# Side-chain changes in a nanobody against a CaMKII association-domain protein

The target is a Zetaproteobacteria protein containing a calcium/calmodulin-dependent protein kinase II (CaMKII) association domain.

Target sequence: MRYILLLVALFFSACTDLDKSQIDELLDQRNASISQKNIETYTDLLSQSYLDNAGHEAIKSMQHIFATFEKIEMVSRDRRIQINGKNHAICEQTYVLKVFSDNEWRKMVKREQLKFERENGHWKISSGL

Starting nanobody: QVQLQESGGGLVQPGGSLRLSCAASGSSLSDYEAGWYRQAPGKQRELVAAISLKGSANYADSVKGRFTISRDNAKNTVYLQMNSLKPEDTAVYYCTAFSFSEFRLYWGQGTQVTVSS

In silico complex, binder last:
Amino acid sequence: MRYILLLVALFFSACTDLDKSQIDELLDQRNASISQKNIETYTDLLSQSYLDNAGHEAIKSMQHIFATFEKIEMVSRDRRIQINGKNHAICEQTYVLKVFSDNEWRKMVKREQLKFERENGHWKISSGL
Amino acid sequence: QVQLQESGGGLVQPGGSLRLSCAASGSSLSDYEAGWYRQAPGKQRELVAAISLKGSANYADSVKGRFTISRDNAKNTVYLQMNSLKPEDTAVYYCTAFSFSEFRLYWGQGTQVTVSS
Repeated sequence: MRYILLLVALFFSACTDLDKSQIDELLDQRNASISQKNIETYTDLLSQSYLDNAGHEAIKSMQHIFATFEKIEMVSRDRRIQINGKNHAICEQTYVLKVFSDNEWRKMVKREQLKFERENGHWKISSGL
Repeated sequence: QVQLQESGGGLVQPGGSLRLSCAASGSSLSDYEAGWYRQAPGKQRELVAAISLKGSANYADSVKGRFTISRDNAKNTVYLQMNSLKPEDTAVYYCTAFSFSEFRLYWGQGTQVTVSS
């Protein structure tokens, strides 16, 4: 009895840790896609349900930013990920967005909340952009 | 809030030229990065050109060398000069203004450009 409960608890913790690691990697890919101006990678991180609704406005804004600014640096910190069952998650993080144009840098720092859903076996951003 | 109104669309023959204007009101356009998008029938809206606060421009590959975006902050207006027009340039053209501080993209109402014999 005790050893079975320990094995189940370790297995559940390993599954949750994997989900957190996958969302952590997704958010690093988001930062890289913005810094590299890769609109295709950025778009692929959003769920189809989000893209069919409010998410397309986020894409258009990002396309405009990519076309407008010569250099872009996107990083984030203080990332807090909470897994809500097997198909939903939330992340709060602080992002720092720097853009370069007209021979100067401008910076934005903001605390954001993003929601995620699993779509066809993959984590995707489902709101908050 | 900035409000945007496009003008200068119309019917033009292939190889012709048009100049679109986008008048801004409610705010000074000098605080906004600006751009032009277009949407052809049955297609998604696509970025055509963008211009920085001080006039540095970037273009979609499909219009590079034919279209020129410019701004006149004294007139609170953004322009799109379209030369060597082709039937595939037929679309509704939308002016945009982007506020970095608000992280918000504003849209005009659109103006129709039709390139046809």

The nanobody sits against a target helix carrying Lys60, His64, Ile65 and Ala67, and against neighboring strands and loops carrying Leu97, Val99, Asp102, Arg106 and Met108. Numbering is sequential along each chain, not by an antibody scheme. All structures and outcomes here are computed, and none is measured. Every change is made in the nanobody, and each variant is compared with its parent, the best design so far.

(1) Ile51Phe/Phe103His/Leu105Pro alters CDR2 and CDR3. Ile51 has no stable target contact, Phe103 rests on target Ile65, Leu97 and Met108, and Leu105 on target Lys60 and His64. In the prediction, the combination appears to compromise binding severely. No reliable complex emerges, so no single change can be blamed.

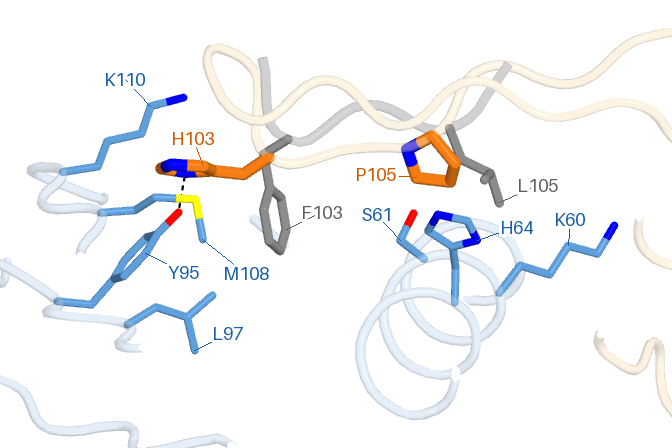
Phe103His and Leu105Pro near target Lys60, His64, Leu97 and Met108, with old side chains gray, new ones orange and target residues blue. Throughout, dashed lines are the polar contacts of just the one model drawn; the discussion ignores those that don't recur across predictions.

(2) In Gly35Asp/Leu53Ile/Phe98Tyr, CDR1 Gly35 grazes target His64, the Leu53 backbone hydrogen-bonds to target Asp102, and CDR3 Phe98 lies against target His64 and Ile65. There is reason to expect much weaker binding. The model finds no dependable placement, and the three effects cannot be separated.

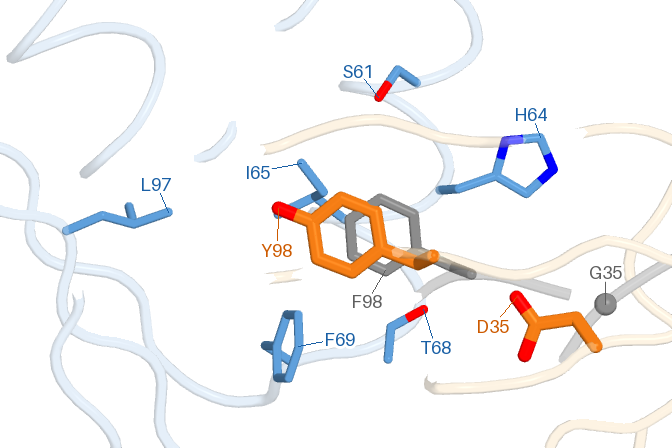
Phe98Tyr and Gly35Asp near target His64, Ile65, Thr68 and Phe69.

(3) Phe98Tyr alone adds a hydroxyl to the ring that meets target His64 and Ile65. The predicted consequence is that binding worsens. Tyr98 contacts target Ile65 and Phe69 but leaves His64, and nanobody Asn58 stops packing against target Ala67. The hydroxyl gains no hydrogen bond to the target, which suggests that this spot favors a nonpolar ring.

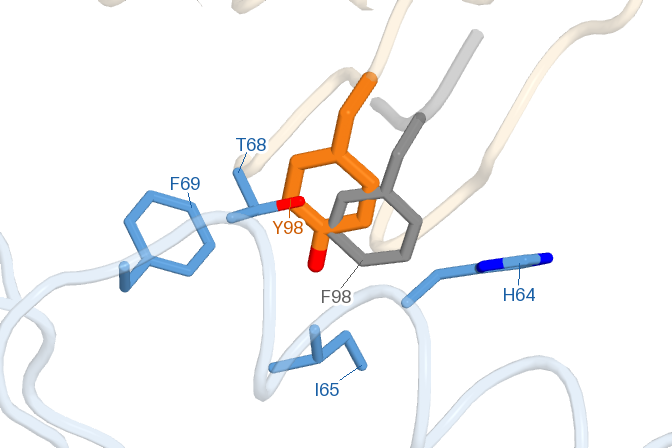
Phe98Tyr beside target His64, Ile65, Thr68 and Phe69.

(4) Gly35Asn/Ser52Thr/Phe100Pro alters all three CDRs. Gly35 skims target His64, Ser52 hydrogen-bonds to target Asp102, and Phe100 covers target Leu97, Val99, Arg106, Lys107 and Met108. As modelled, the set appears to impair binding greatly. No credible pose results. Crowding at position 35 and a proline-constrained CDR3 are both possible causes.

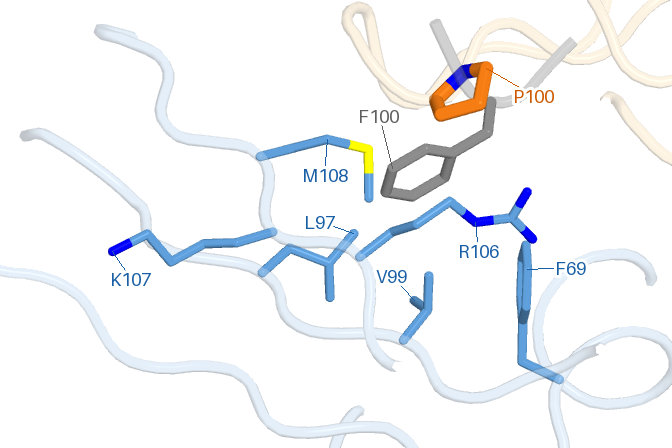
Phe100Pro beside target Leu97, Val99, Arg106 and Met108.

(5) Gly35Arg places a long, charged side chain where glycine only brushes target His64. Binding is expected to be far weaker. The complex cannot be modelled with confidence. All three replacements of Gly35 occur in variants with this result, and this one stands alone, so room beside the target helix is probably scarce.

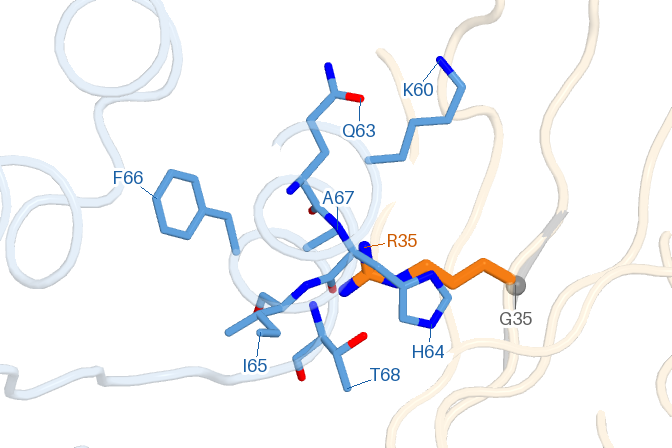
Gly35Arg, laid onto the parent's pose, near target Lys60, Gln63, His64 and Ile65.

(6) Ala34Ser adds a hydroxyl to a CDR1 residue in marginal contact with target His64. The computed result is that binding holds. Ser34 remains equally peripheral, which may explain the indifference, although nanobody Arg45 loses contact with target Lys60.

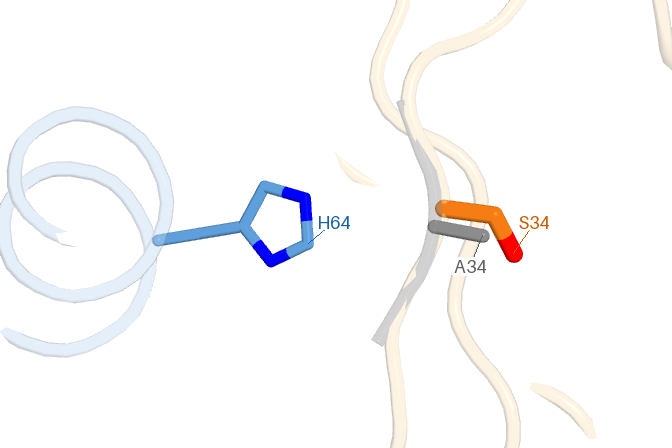
Ala34Ser near target His64.

(7) In Ala34Pro/Leu53Arg/Phe100Leu, Ala34 grazes target His64, the Leu53 backbone bonds to target Asp102, and Phe100 spans the target strands. According to the prediction, the combination appears to boost binding, and it becomes the parent. Pro34 stays peripheral, Leu100 keeps only target Val99 and Arg106, and Arg53 lies against target Arg106 despite their like charges. Nanobody Tyr37 and the Glu33 backbone gain hydrogen bonds to target His64, and Phe103 reaches target Met62, while Asn58 packs less against target Ala67. A better seat on the helix may explain the gain, but no single change can be credited.

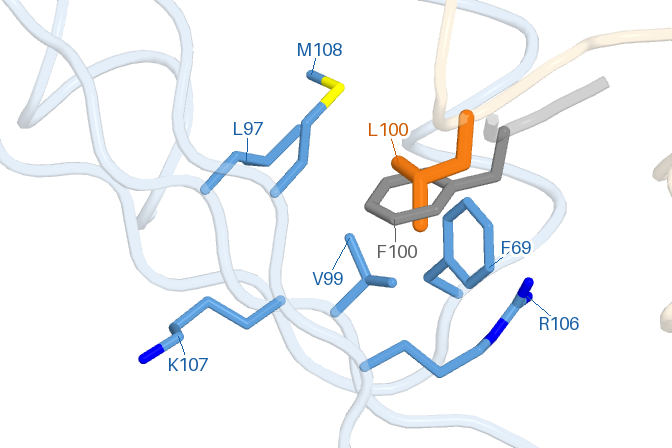
Phe100Leu beside target Leu97, Val99, Arg106 and Met108.

(8) Pro34Met replaces the rigid residue at the edge of target His64 with a longer, flexible one. There is reason to expect weaker binding. Met34 adds no real contact, and the neighboring Glu33 backbone loses its bond to His64, although Arg53 gains a salt bridge to target Glu104. Proline may help hold the CDR1 backbone in position.

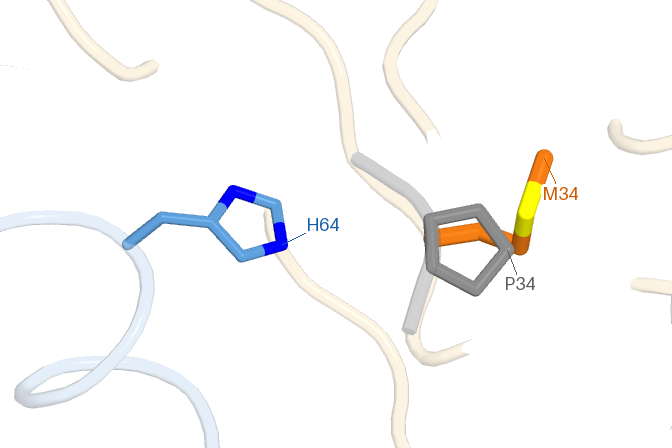
Pro34Met near target His64.

(9) Ser52Thr adds a methyl group to a CDR2 residue that hydrogen-bonds to target Asp102. Predicted binding holds, and the parent is retained. Thr52 keeps that bond and touches target Thr68 and Ser101, while nanobody Ala50 also reaches Thr68. The shared hydroxyl is probably what matters.

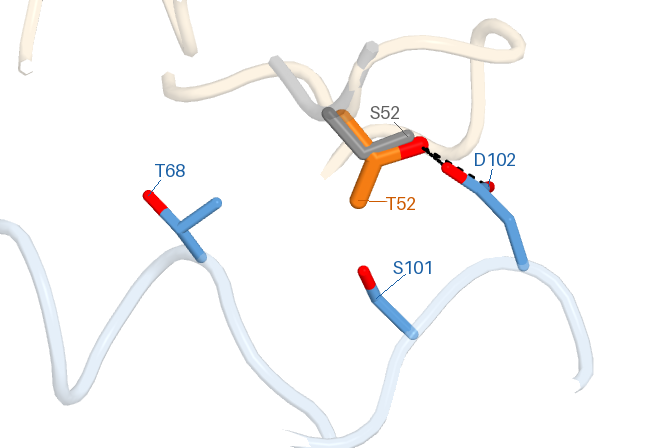
Ser52Thr beside target Thr68, Ser101 and Asp102.

(10) Lys54His alters a CDR2 residue that leans on target Asp102 and bonds to it through the backbone. In the model, the change appears to be neutral. His54 preserves both interactions and hydrogen-bonds to target Glu104, and nanobody Arg53 and Ser56 gain polar contacts with the same loop. These additions may be too exposed to water to contribute much.

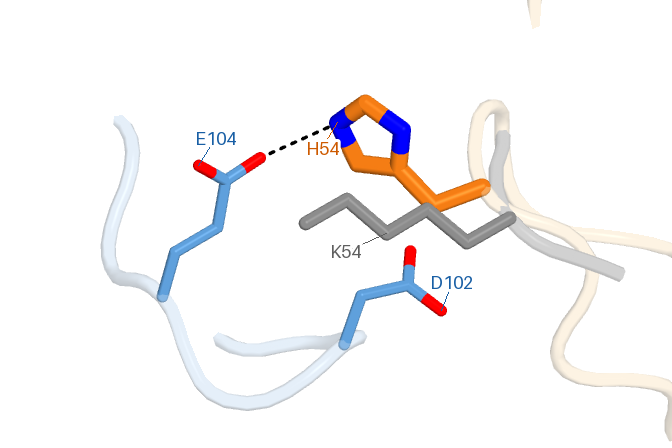
Lys54His beside target Asp102 and Glu104.

(11) Glu33Asp shortens a CDR1 residue that forms a salt bridge with target Arg106, rests on target Thr68 and Phe69, and bonds through its backbone to target His64. Binding is expected to be neither stronger nor weaker. Asp33 retains all these contacts, so charge seems to matter more than length. New salt bridges from Arg53 and Lys54 to target Glu104 bring no evident benefit.

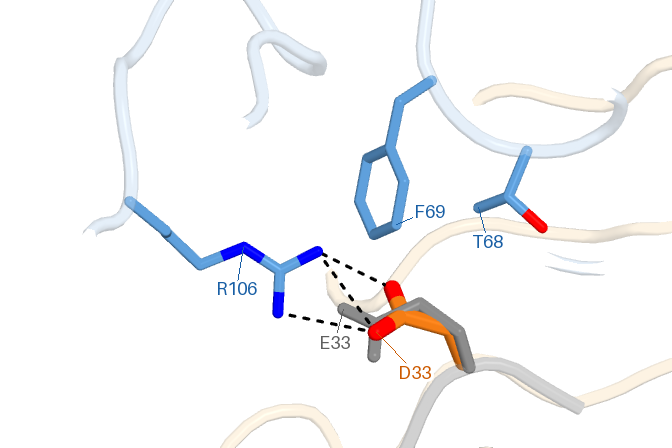
Glu33Asp beside target Thr68, Phe69 and Arg106.

(12) Glu33Gly/Ala50Ser/Leu105Met alters the acid paired with target Arg106, the CDR2 alanine against target Ala67, and the leucine on target Lys60, Ser61 and His64. The predicted consequence is that binding worsens sharply. Gly33 and Ser50 hardly reach the target, and Met105 loses Lys60. Removal of the Glu33 salt bridge and packing is a likely cause, though it is not isolated.

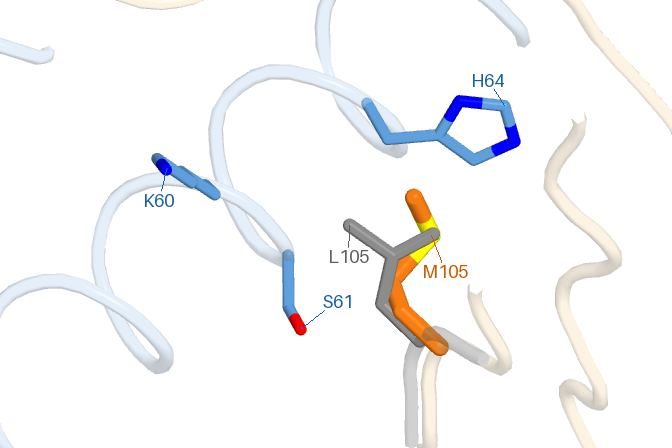
Leu105Met beside target Lys60, Ser61 and His64.

(13) In Ala50Asn/Phe103Asn/Leu105Tyr, Ala50 meets target Ala67, Phe103 contacts target Met62, Ile65, Leu97 and Met108, and Leu105 lies along the target helix. As computed, the set appears to compromise binding. Asn50 bonds to the target Ala67 backbone, Asn103 to target Tyr95, and Tyr105 to target Thr68 and the His64 backbone. However, nanobody Glu33 and Asn58 lose their bonds to the helix, and Trp107 leaves target Lys60. The new interactions may simply displace established ones.

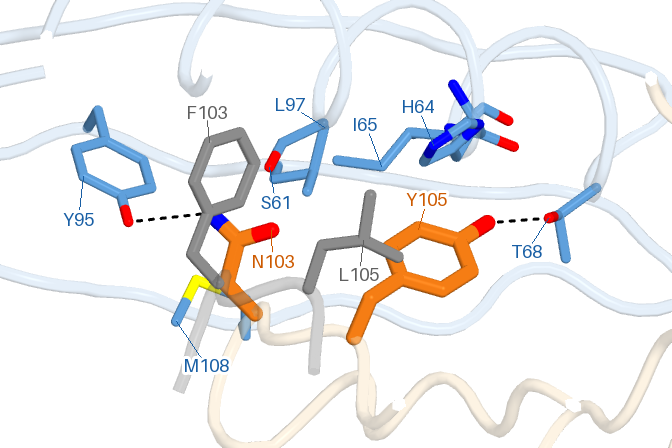
Phe103Asn and Leu105Tyr near target His64, Ile65, Thr68, Tyr95 and Met108.

(14) Ser101Arg lengthens a CDR3 residue that only skims target Met108 and Lys110. There is reason to expect essentially unchanged binding. Arg101 settles against Met108 and makes a backbone hydrogen bond with Lys110. The contacts do not explain why no gain follows.

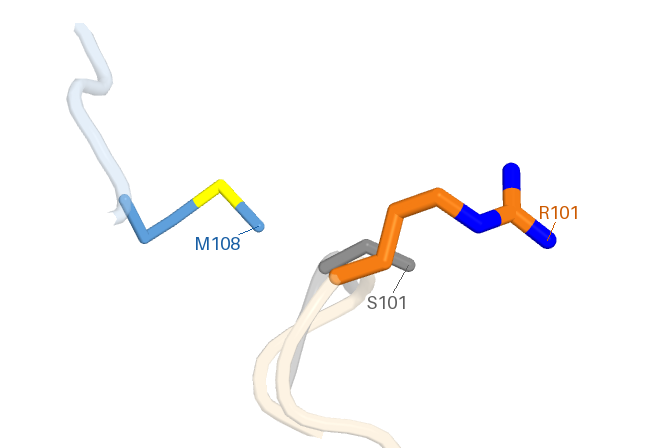
Ser101Arg beside target Met108.

(15) Phe103Asn alone puts a small amide in place of the ring touching target Met62, Ile65, Leu97 and Met108. Predicted binding improves, and the change is kept. Asn103 hydrogen-bonds to target Tyr95 and still contacts Met108, while nanobody Tyr37 and Thr96 gain bonds to target His64. The smaller residue may let the nanobody settle more closely on the helix. This points to Ala50Asn, Leu105Tyr or both as the liability in variant 13.

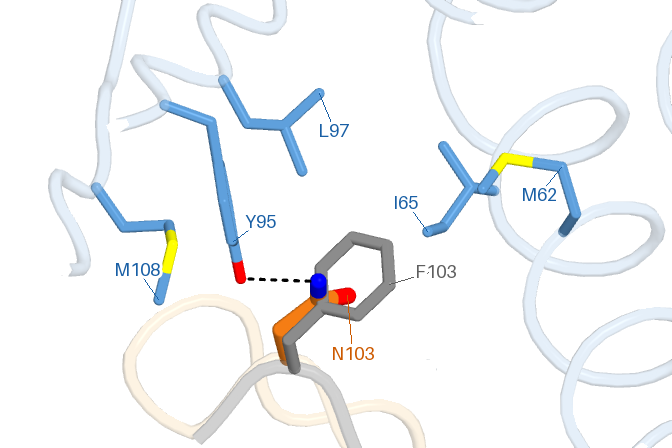
Phe103Asn beside target Met62, Ile65, Tyr95, Leu97 and Met108.

The best design carries Ala34Pro/Leu53Arg/Phe100Leu/Phe103Asn. It has a confidently modelled interface and is predicted to bind far better than the starting nanobody.

Final nanobody: QVQLQESGGGLVQPGGSLRLSCAASGSSLSDYEPGWYRQAPGKQRELVAAISRKGSANYADSVKGRFTISRDNAKNTVYLQMNSLKPEDTAVYYCTAFSLSENRLYWGQGTQVTVSS

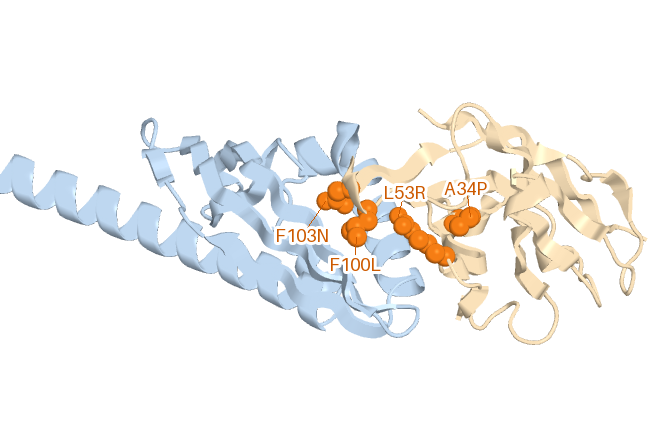
The final complex, with the target pale blue, the nanobody pale orange and side chains that differ from the start as orange spheres.

The predictions favor a binder that surrounds target His64 with hydrogen bonds, here from Tyr37, Thr96 and the Glu33 backbone, and with nonpolar packing from Phe98 and Leu105. They favor an acid at binder position 33 facing target Arg106, a small hydroxyl residue at 52 facing target Asp102, and an amide at 103 facing target Tyr95. Leucine suffices at binder position 100 on the target strands, and proline is preferred to methionine at 34. They disfavor a bulky replacement for Gly35, a hydroxyl on Phe98 and, less certainly, loss of the acid at 33 or polar replacements at 50 and 105. Extra contacts with target Glu104 or Lys110 offer little predicted benefit.